User: The target is a Pseudomonadota protein with an antitoxin Xre/MbcA/ParS-like toxin-binding domain. Where does this 75-residue minibinder sit on it?

Target: MLALQPVDTAVTAFRPDPITQDEAAAMFRAVLNLFGKWELTDEQAATLLDMPVRSYRRWKAEGPGRVSRDGRARLSNLMGIHKALRIIFSEATRGYAWIRPANDAFGGSSALDVMLGGELTDIMRVRRYLDAERGGW

Starting binder: SKEEIDEIIDLVIMFYRMDKDFSPRPKLENSDISVIFTKEEGGMDIKITKGSRTLDIRIKNFSSELLEKELEEFL

Predicted complex (target, then binder):
Amino acid sequence: MLALQPVDTAVTAFRPDPITQDEAAAMFRAVLNLFGKWELTDEQAATLLDMPVRSYRRWKAEGPGRVSRDGRARLSNLMGIHKALRIIFSEATRGYAWIRPANDAFGGSSALDVMLGGELTDIMRVRRYLDAERGGW
Amino acid sequence: SKEEIDEIIDLVIMFYRMDKDFSPRPKLENSDISVIFTKEEGGMDIKITKGSRTLDIRIKNFSSELLEKELEEFL
């Protein structure tokens, strides 16, 4: 009879981690700029961050408050998407435009439509796809 | 300018938590500034080039305040 060893549950990127509040605030500002490049409405941007639109608008105007663990994970994945687009596309504008066309990798949905599903895992799906594209060579 | 400084800080936070050694060379949009990131054992080296001018910064921990200070003196 094989005795199973306890396996440490893998720590996900969503645990409270060394990301400081200063880092989270800087990430939020950088993500705001990305949302501008993507020409998102406030409603769409708030969906990606899982925030009420009113809270999102307040954070834009006054700076972010305390960023939750889920919020930090969303910011991290959006920054990862931004980073991947800047690596894959020599012209940044083409990278920013990539999220809107229908995409066979997402069953004919655009990457933006996938992310607008609003779950962290929706954003992670787009992030993972892009990481594979930049790393598959 | 303030816009250039903010853009550079956005790039720093984008690449600050790199997982593997590589040296990305992003360029700022609508500017002649380029940035080179190099992950080192004790932190990250940031080389900022504007025309023929170059600023080298080494950081161990992210600090937007310190980065702003360095960039304001350079830009």

Expert: The site is mostly helical, with nonpolar side chains among charged ones, and the binder covers it mainly with its first helix and loops. All structures and binding effects here are computed, not measured.

User: What about changing the binder's D to Q at position 6, D to S at 10, L to D at 11 and I to Q at 13?

Expert: In the first helix, D6 and D10 pair with target R29, L11 grazes target R86, and I13 rests against target E23, A26 and M27. Predicted affinity is far lower. No reliable pose emerges, plausibly because salt bridges and nonpolar packing are removed together.

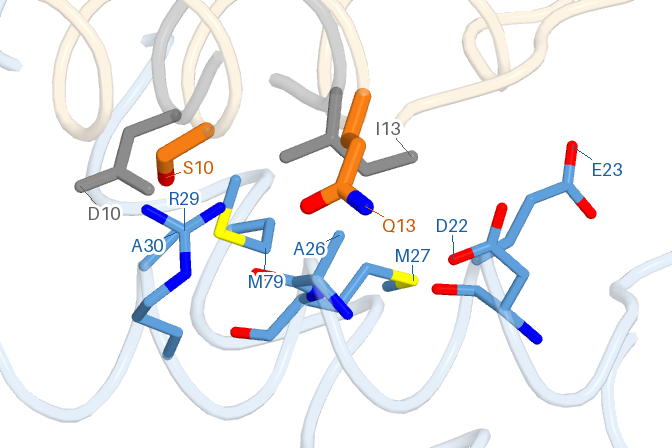
I to Q at 13 and D to S at 10, overlaid on the earlier pose near target A26, M27 and R29, with old side chains gray, new ones orange and target residues blue. These views use one predicted model apiece and draw its polar contacts as dashes; some don't hold up in repeat predictions, and the text doesn't count them.

User: And K to E at position 20 with F to W at 62?

Expert: Both sit in loops: K20 has no steady partner, and F62 lies against target D22, E23 and A26. The modelled interaction gets stronger, making this the best design so far. E20 forms salt bridges with target K83 and R134, while W62 keeps the same neighbors. Charge matching may explain the gain, though neither mutation is tested alone.

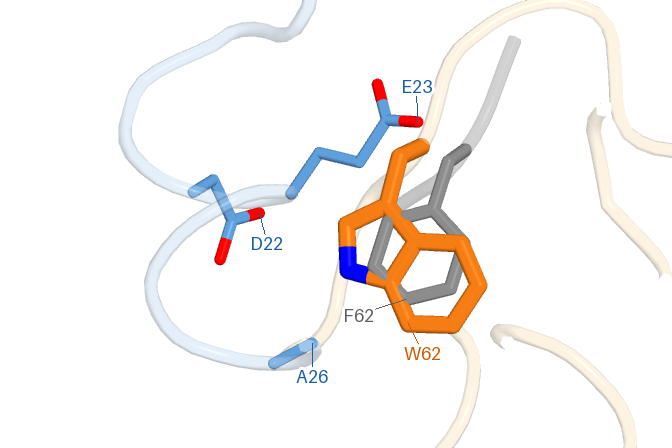
F to W at 62, beside target D22, E23 and A26.

User: From there, E to D at position 7?

Expert: E7, in the first helix, makes no lasting target contact. The calculation disfavors the mutant. D7 makes none either, while binder I13 trades target E23 for M79. Aspartate's poorer fit to helices may be responsible.

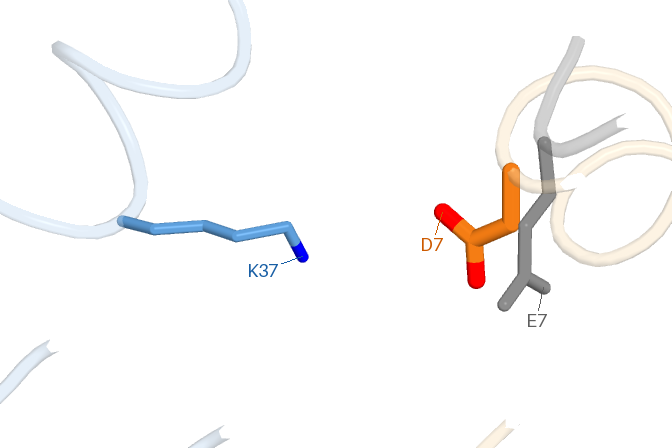
E to D at 7, with target K37.

User: What does P to Q at position 24 do?

Expert: This loop proline has no consistent contact with the target. The modelled interaction gets much weaker, with no dependable pose. Proline restricts the backbone, so it may hold the loop in shape.

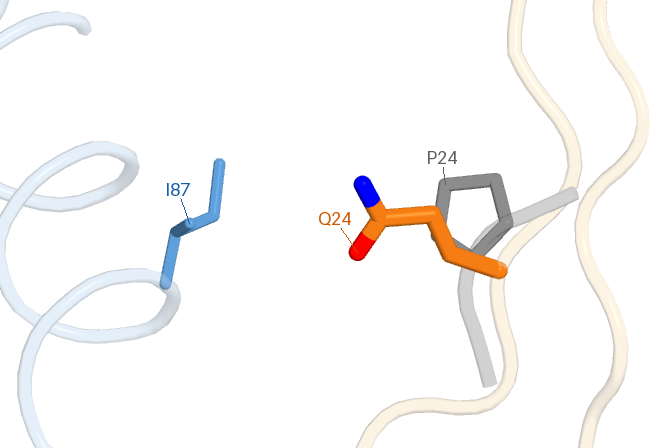
P to Q at 24, overlaid on the earlier pose near target I87.

User: How about L to F at position 11, F to I at 15, R to F at 17 and K to R at 27?

Expert: L11 brushes target R86, F15 leans on target K83, R17 pairs with target E23, and K27 has a backbone hydrogen bond with target R86. Predicted affinity is lower. The pose shifts: F11 meets target R86, R27 keeps the hydrogen bond, I15 loses contact, and F17 touches target E23, A26, M27 and M79. The new packing may not repay the lost salt bridge.

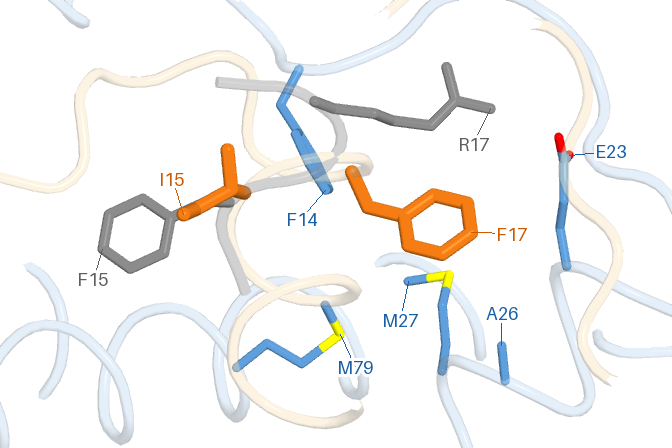
R to F at 17 and F to I at 15, with the old binder overlaid on the new pose near target E23, M27 and M79.

User: And L to M at position 11, F to Y at 15, Y to L at 16 and K to S at 27?

Expert: L11 and K27 reach target R86, F15 target K83, and Y16 target E23. The set is computed to be highly unfavorable. Without a trustworthy pose the cause is unclear, though reshaping the helix face could spoil its fit.

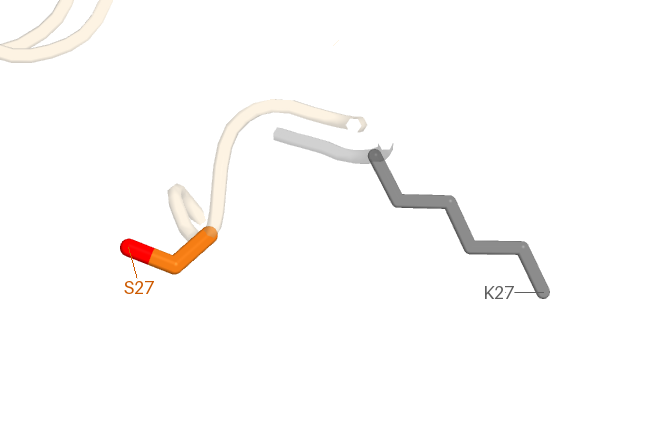
K to S at 27, overlaid on the earlier pose, with no target residue close enough to draw.

User: What about E to I at position 20 with S to A at 64?

Expert: E20 pairs with target K83 and R134, and S64, in the second helix, hydrogen bonds to target D22. Predicted affinity is much lower, and the binder's placement is uncertain. Neither new side chain can form those polar interactions, a likely cause.

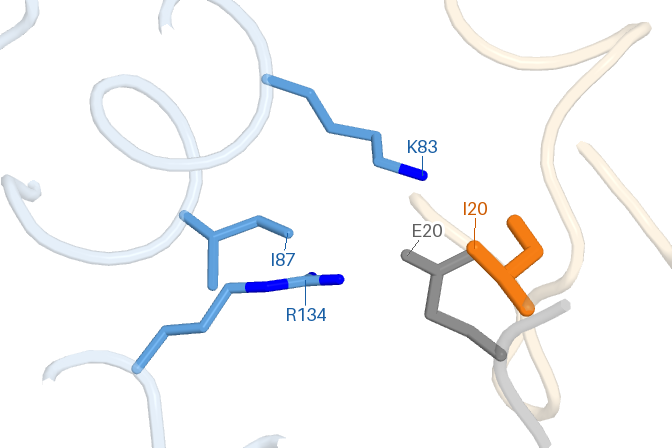
E to I at 20, overlaid on the earlier pose near target K83, I87 and R134.

User: Consider I to R at position 13, F to W at 15, E to D at 20 and E to F at 29.

Expert: I13 sits against target E23, A26 and M27, F15 and E20 both engage target K83, and E29 skims target K37. The calculation strongly disfavors this mutant and yields no reliable pose. Arginine may be too long and charged for the space I13 fills, but the other mutations could contribute.

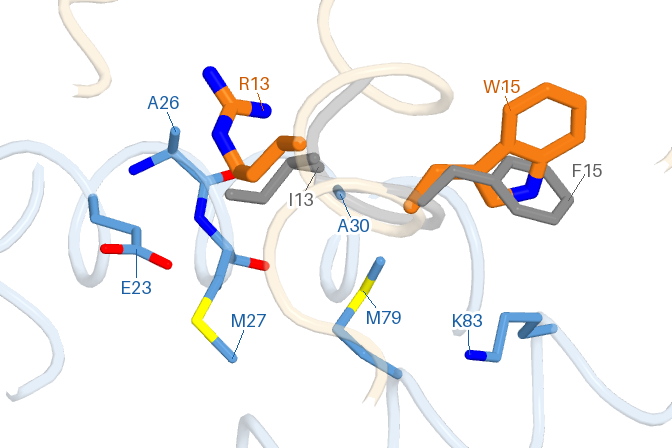
I to R at 13 and F to W at 15, overlaid on the earlier pose near target A26, M27 and K83.

User: And L to T at position 67?

Expert: L67, in the second helix, has no steady target partner. The modelled interaction becomes far weaker, leaving no credible pose. Target contacts don't explain this; perhaps leucine supports the binder's own fold.

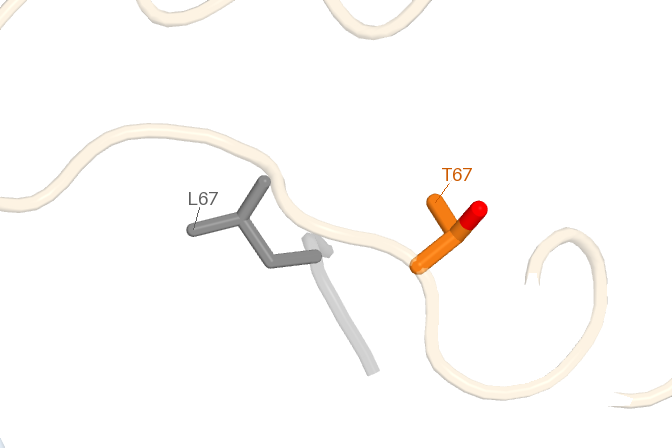
L to T at 67, overlaid on the earlier pose, with no target residue close enough to draw.

User: What of D to E at position 6, P to I at 26, S to G at 52 and S to N at 63?

Expert: D6 now lacks a steady target contact, as does S52, while P26 grazes target R86 and S63 target D22. The calculation favors the combination, which becomes the best design so far. I26 lies against target R86 and I87, and binder E7 gains a salt bridge to target R86. Both could help, but no mutation can be credited alone.

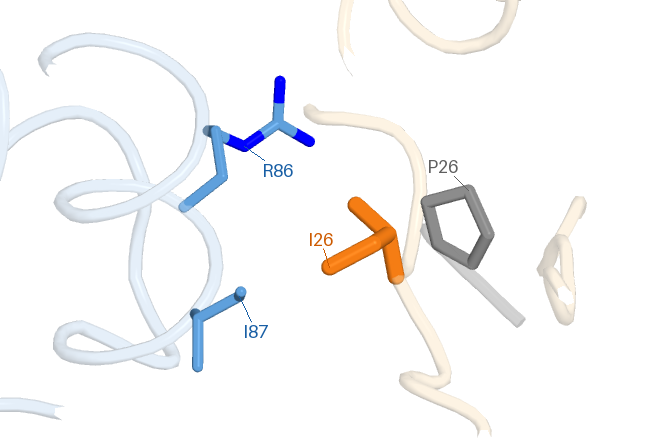
P to I at 26, beside target R86 and I87.

User: How does V to A at position 12 fare?

Expert: V12, in the first helix, makes no regular target contact. Predicted affinity is higher, and the mutation is kept. A12 makes none either, but binder L11 now settles against target R86, while I26 loses its packing. Alanine's preference for helices may help.

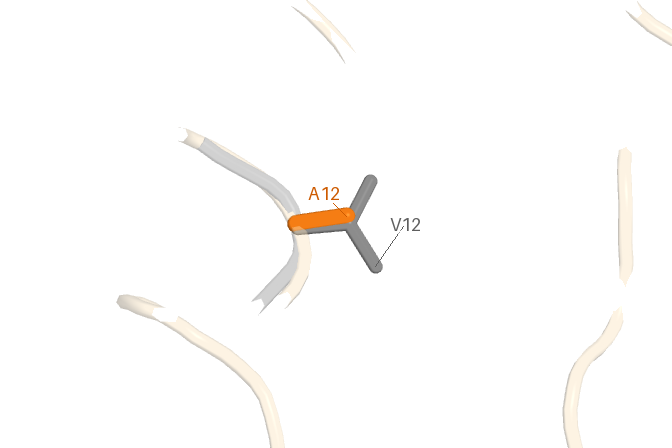
V to A at 12, with no target residue close enough to draw.

User: And M to S at position 18?

Expert: M18, just past the first helix, only brushes target K83. This change is computed to be favorable and carries forward. S18 fits against that lysine, binder M14 and R17 gain contact with target M79, and R17 also meets target M27. The smaller side chain may let the helix seat more closely.

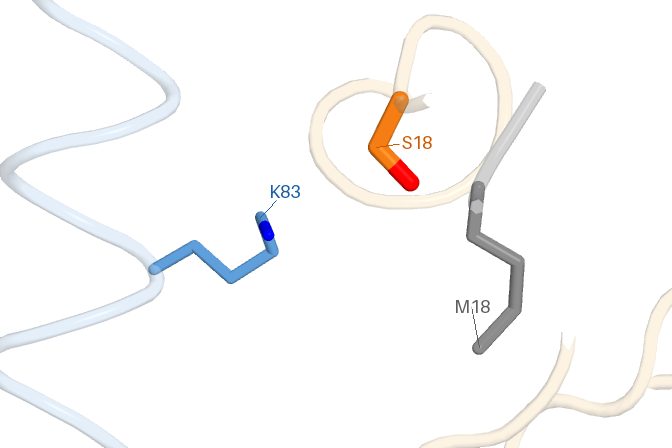
M to S at 18, beside target K83.

User: What about M to L at position 44?

Expert: M44, in the second strand, has no stable target contact. Predicted affinity is essentially unchanged, so methionine stays. L44 also lacks a partner, and a new hydrogen bond from binder Y16 to target E23 brings no clear benefit.

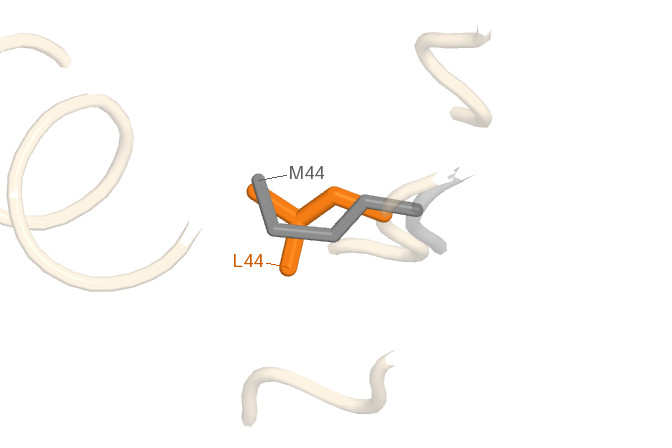
M to L at 44, with no target residue close enough to draw.

User: Take I to V at position 9, M to F at 14, F to Q at 15 and E to I at 20.

Expert: I9 skims target R29, M14 nestles among target M79, H82 and K83, F15 covers target K83 and I87, and E20 holds its salt bridges. The modelled interaction gets far weaker, with no convincing pose. A rigid ring at 14 may crowd the site as packing and charge pairing disappear nearby.

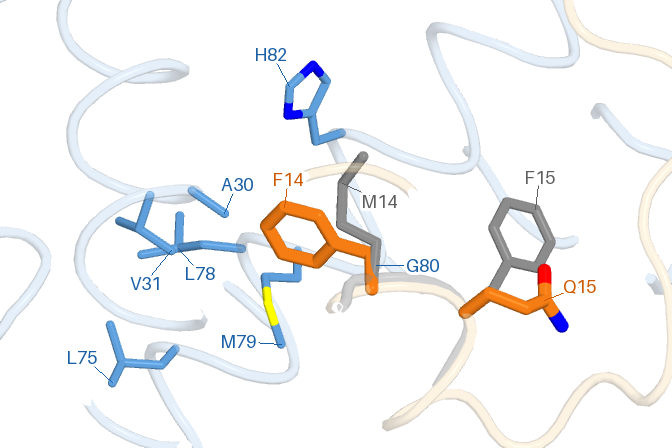
M to F at 14 and F to Q at 15, overlaid on the earlier pose near target A30, M79 and H82.

User: And E to K at position 6, F to M at 15, E to I at 40 and E to L at 41?

Expert: E6 lightly touches target R29, F15 covers target K83 and I87, and E40 and E41 have no steady partners. The mutant is heavily disfavored by the calculation. M15 retains target K83 but loses I87, and the others make no lasting contact. That loss, or a less negative binder facing many basic residues, may be responsible.

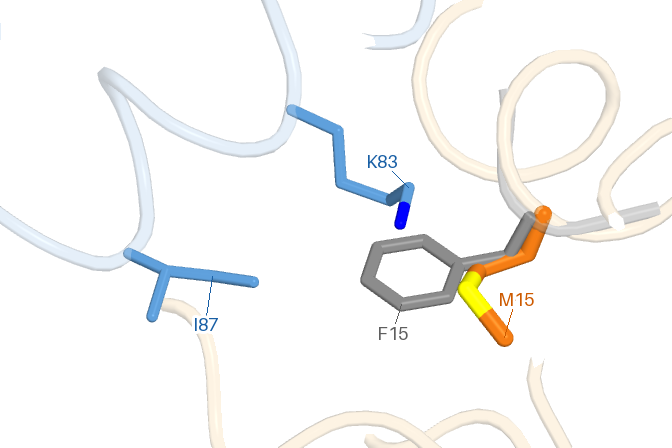
F to M at 15, beside target K83 and I87.

User: How about L to E at position 11, E to W at 40, W to R at 62 and S to K at 64?

Expert: L11 rests on target R86, E40 has no steady partner, W62 covers target D22, E23 and A26, and S64 hydrogen bonds to target D22. Predicted affinity is far lower, and no pose is reliable. Positive charges near the target's acids may be no substitute for ring packing and a short hydrogen-bonding side chain.

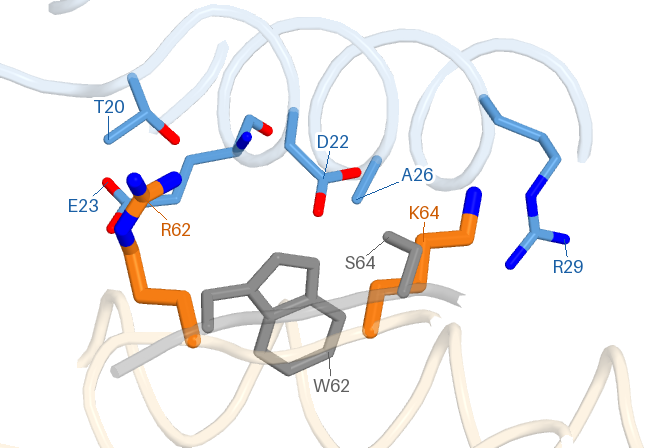
W to R at 62 and S to K at 64, overlaid on the earlier pose near target D22, E23 and A26.

User: Which design is best overall?

Expert: The one carrying E6, A12, S18, E20, I26, G52, W62 and N63. Its predicted affinity is far higher than the starting binder's, and its interface is modelled with confidence.

Final binder: SKEEIEEIIDLAIMFYRSDEDFSPRIKLENSDISVIFTKEEGGMDIKITKGGRTLDIRIKNWNSELLEKELEEFL

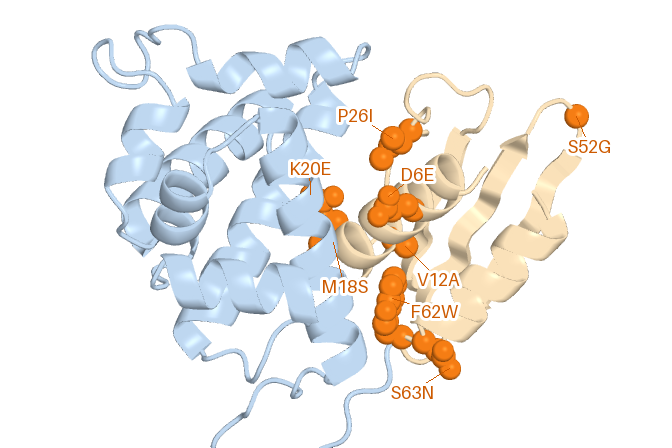
The final complex, with the target pale blue, the binder pale orange and side chains that differ from the start as orange spheres.

User: What does this target want from a binder?

Expert: The predictions favor a helix with a nonpolar face: I13 on target A26 and M27, M14 among target M79, H82 and K83, and F15 on target K83 and I87. Around it, the binder's acidic E7, D10, E20 and E29 meet target R86, R29, K83 with R134, and K37, respectively, while binder R17 pairs with target E23. An aromatic at 62 and serine at 64 cover the region around target D22.

Single mutations in the binder favor small residues at 12 and 18 and keeping E7, P24 and L67. The predictions also argue against polar replacements on the nonpolar face, replacing F15 or stripping acidic groups, though that evidence comes from combined mutations.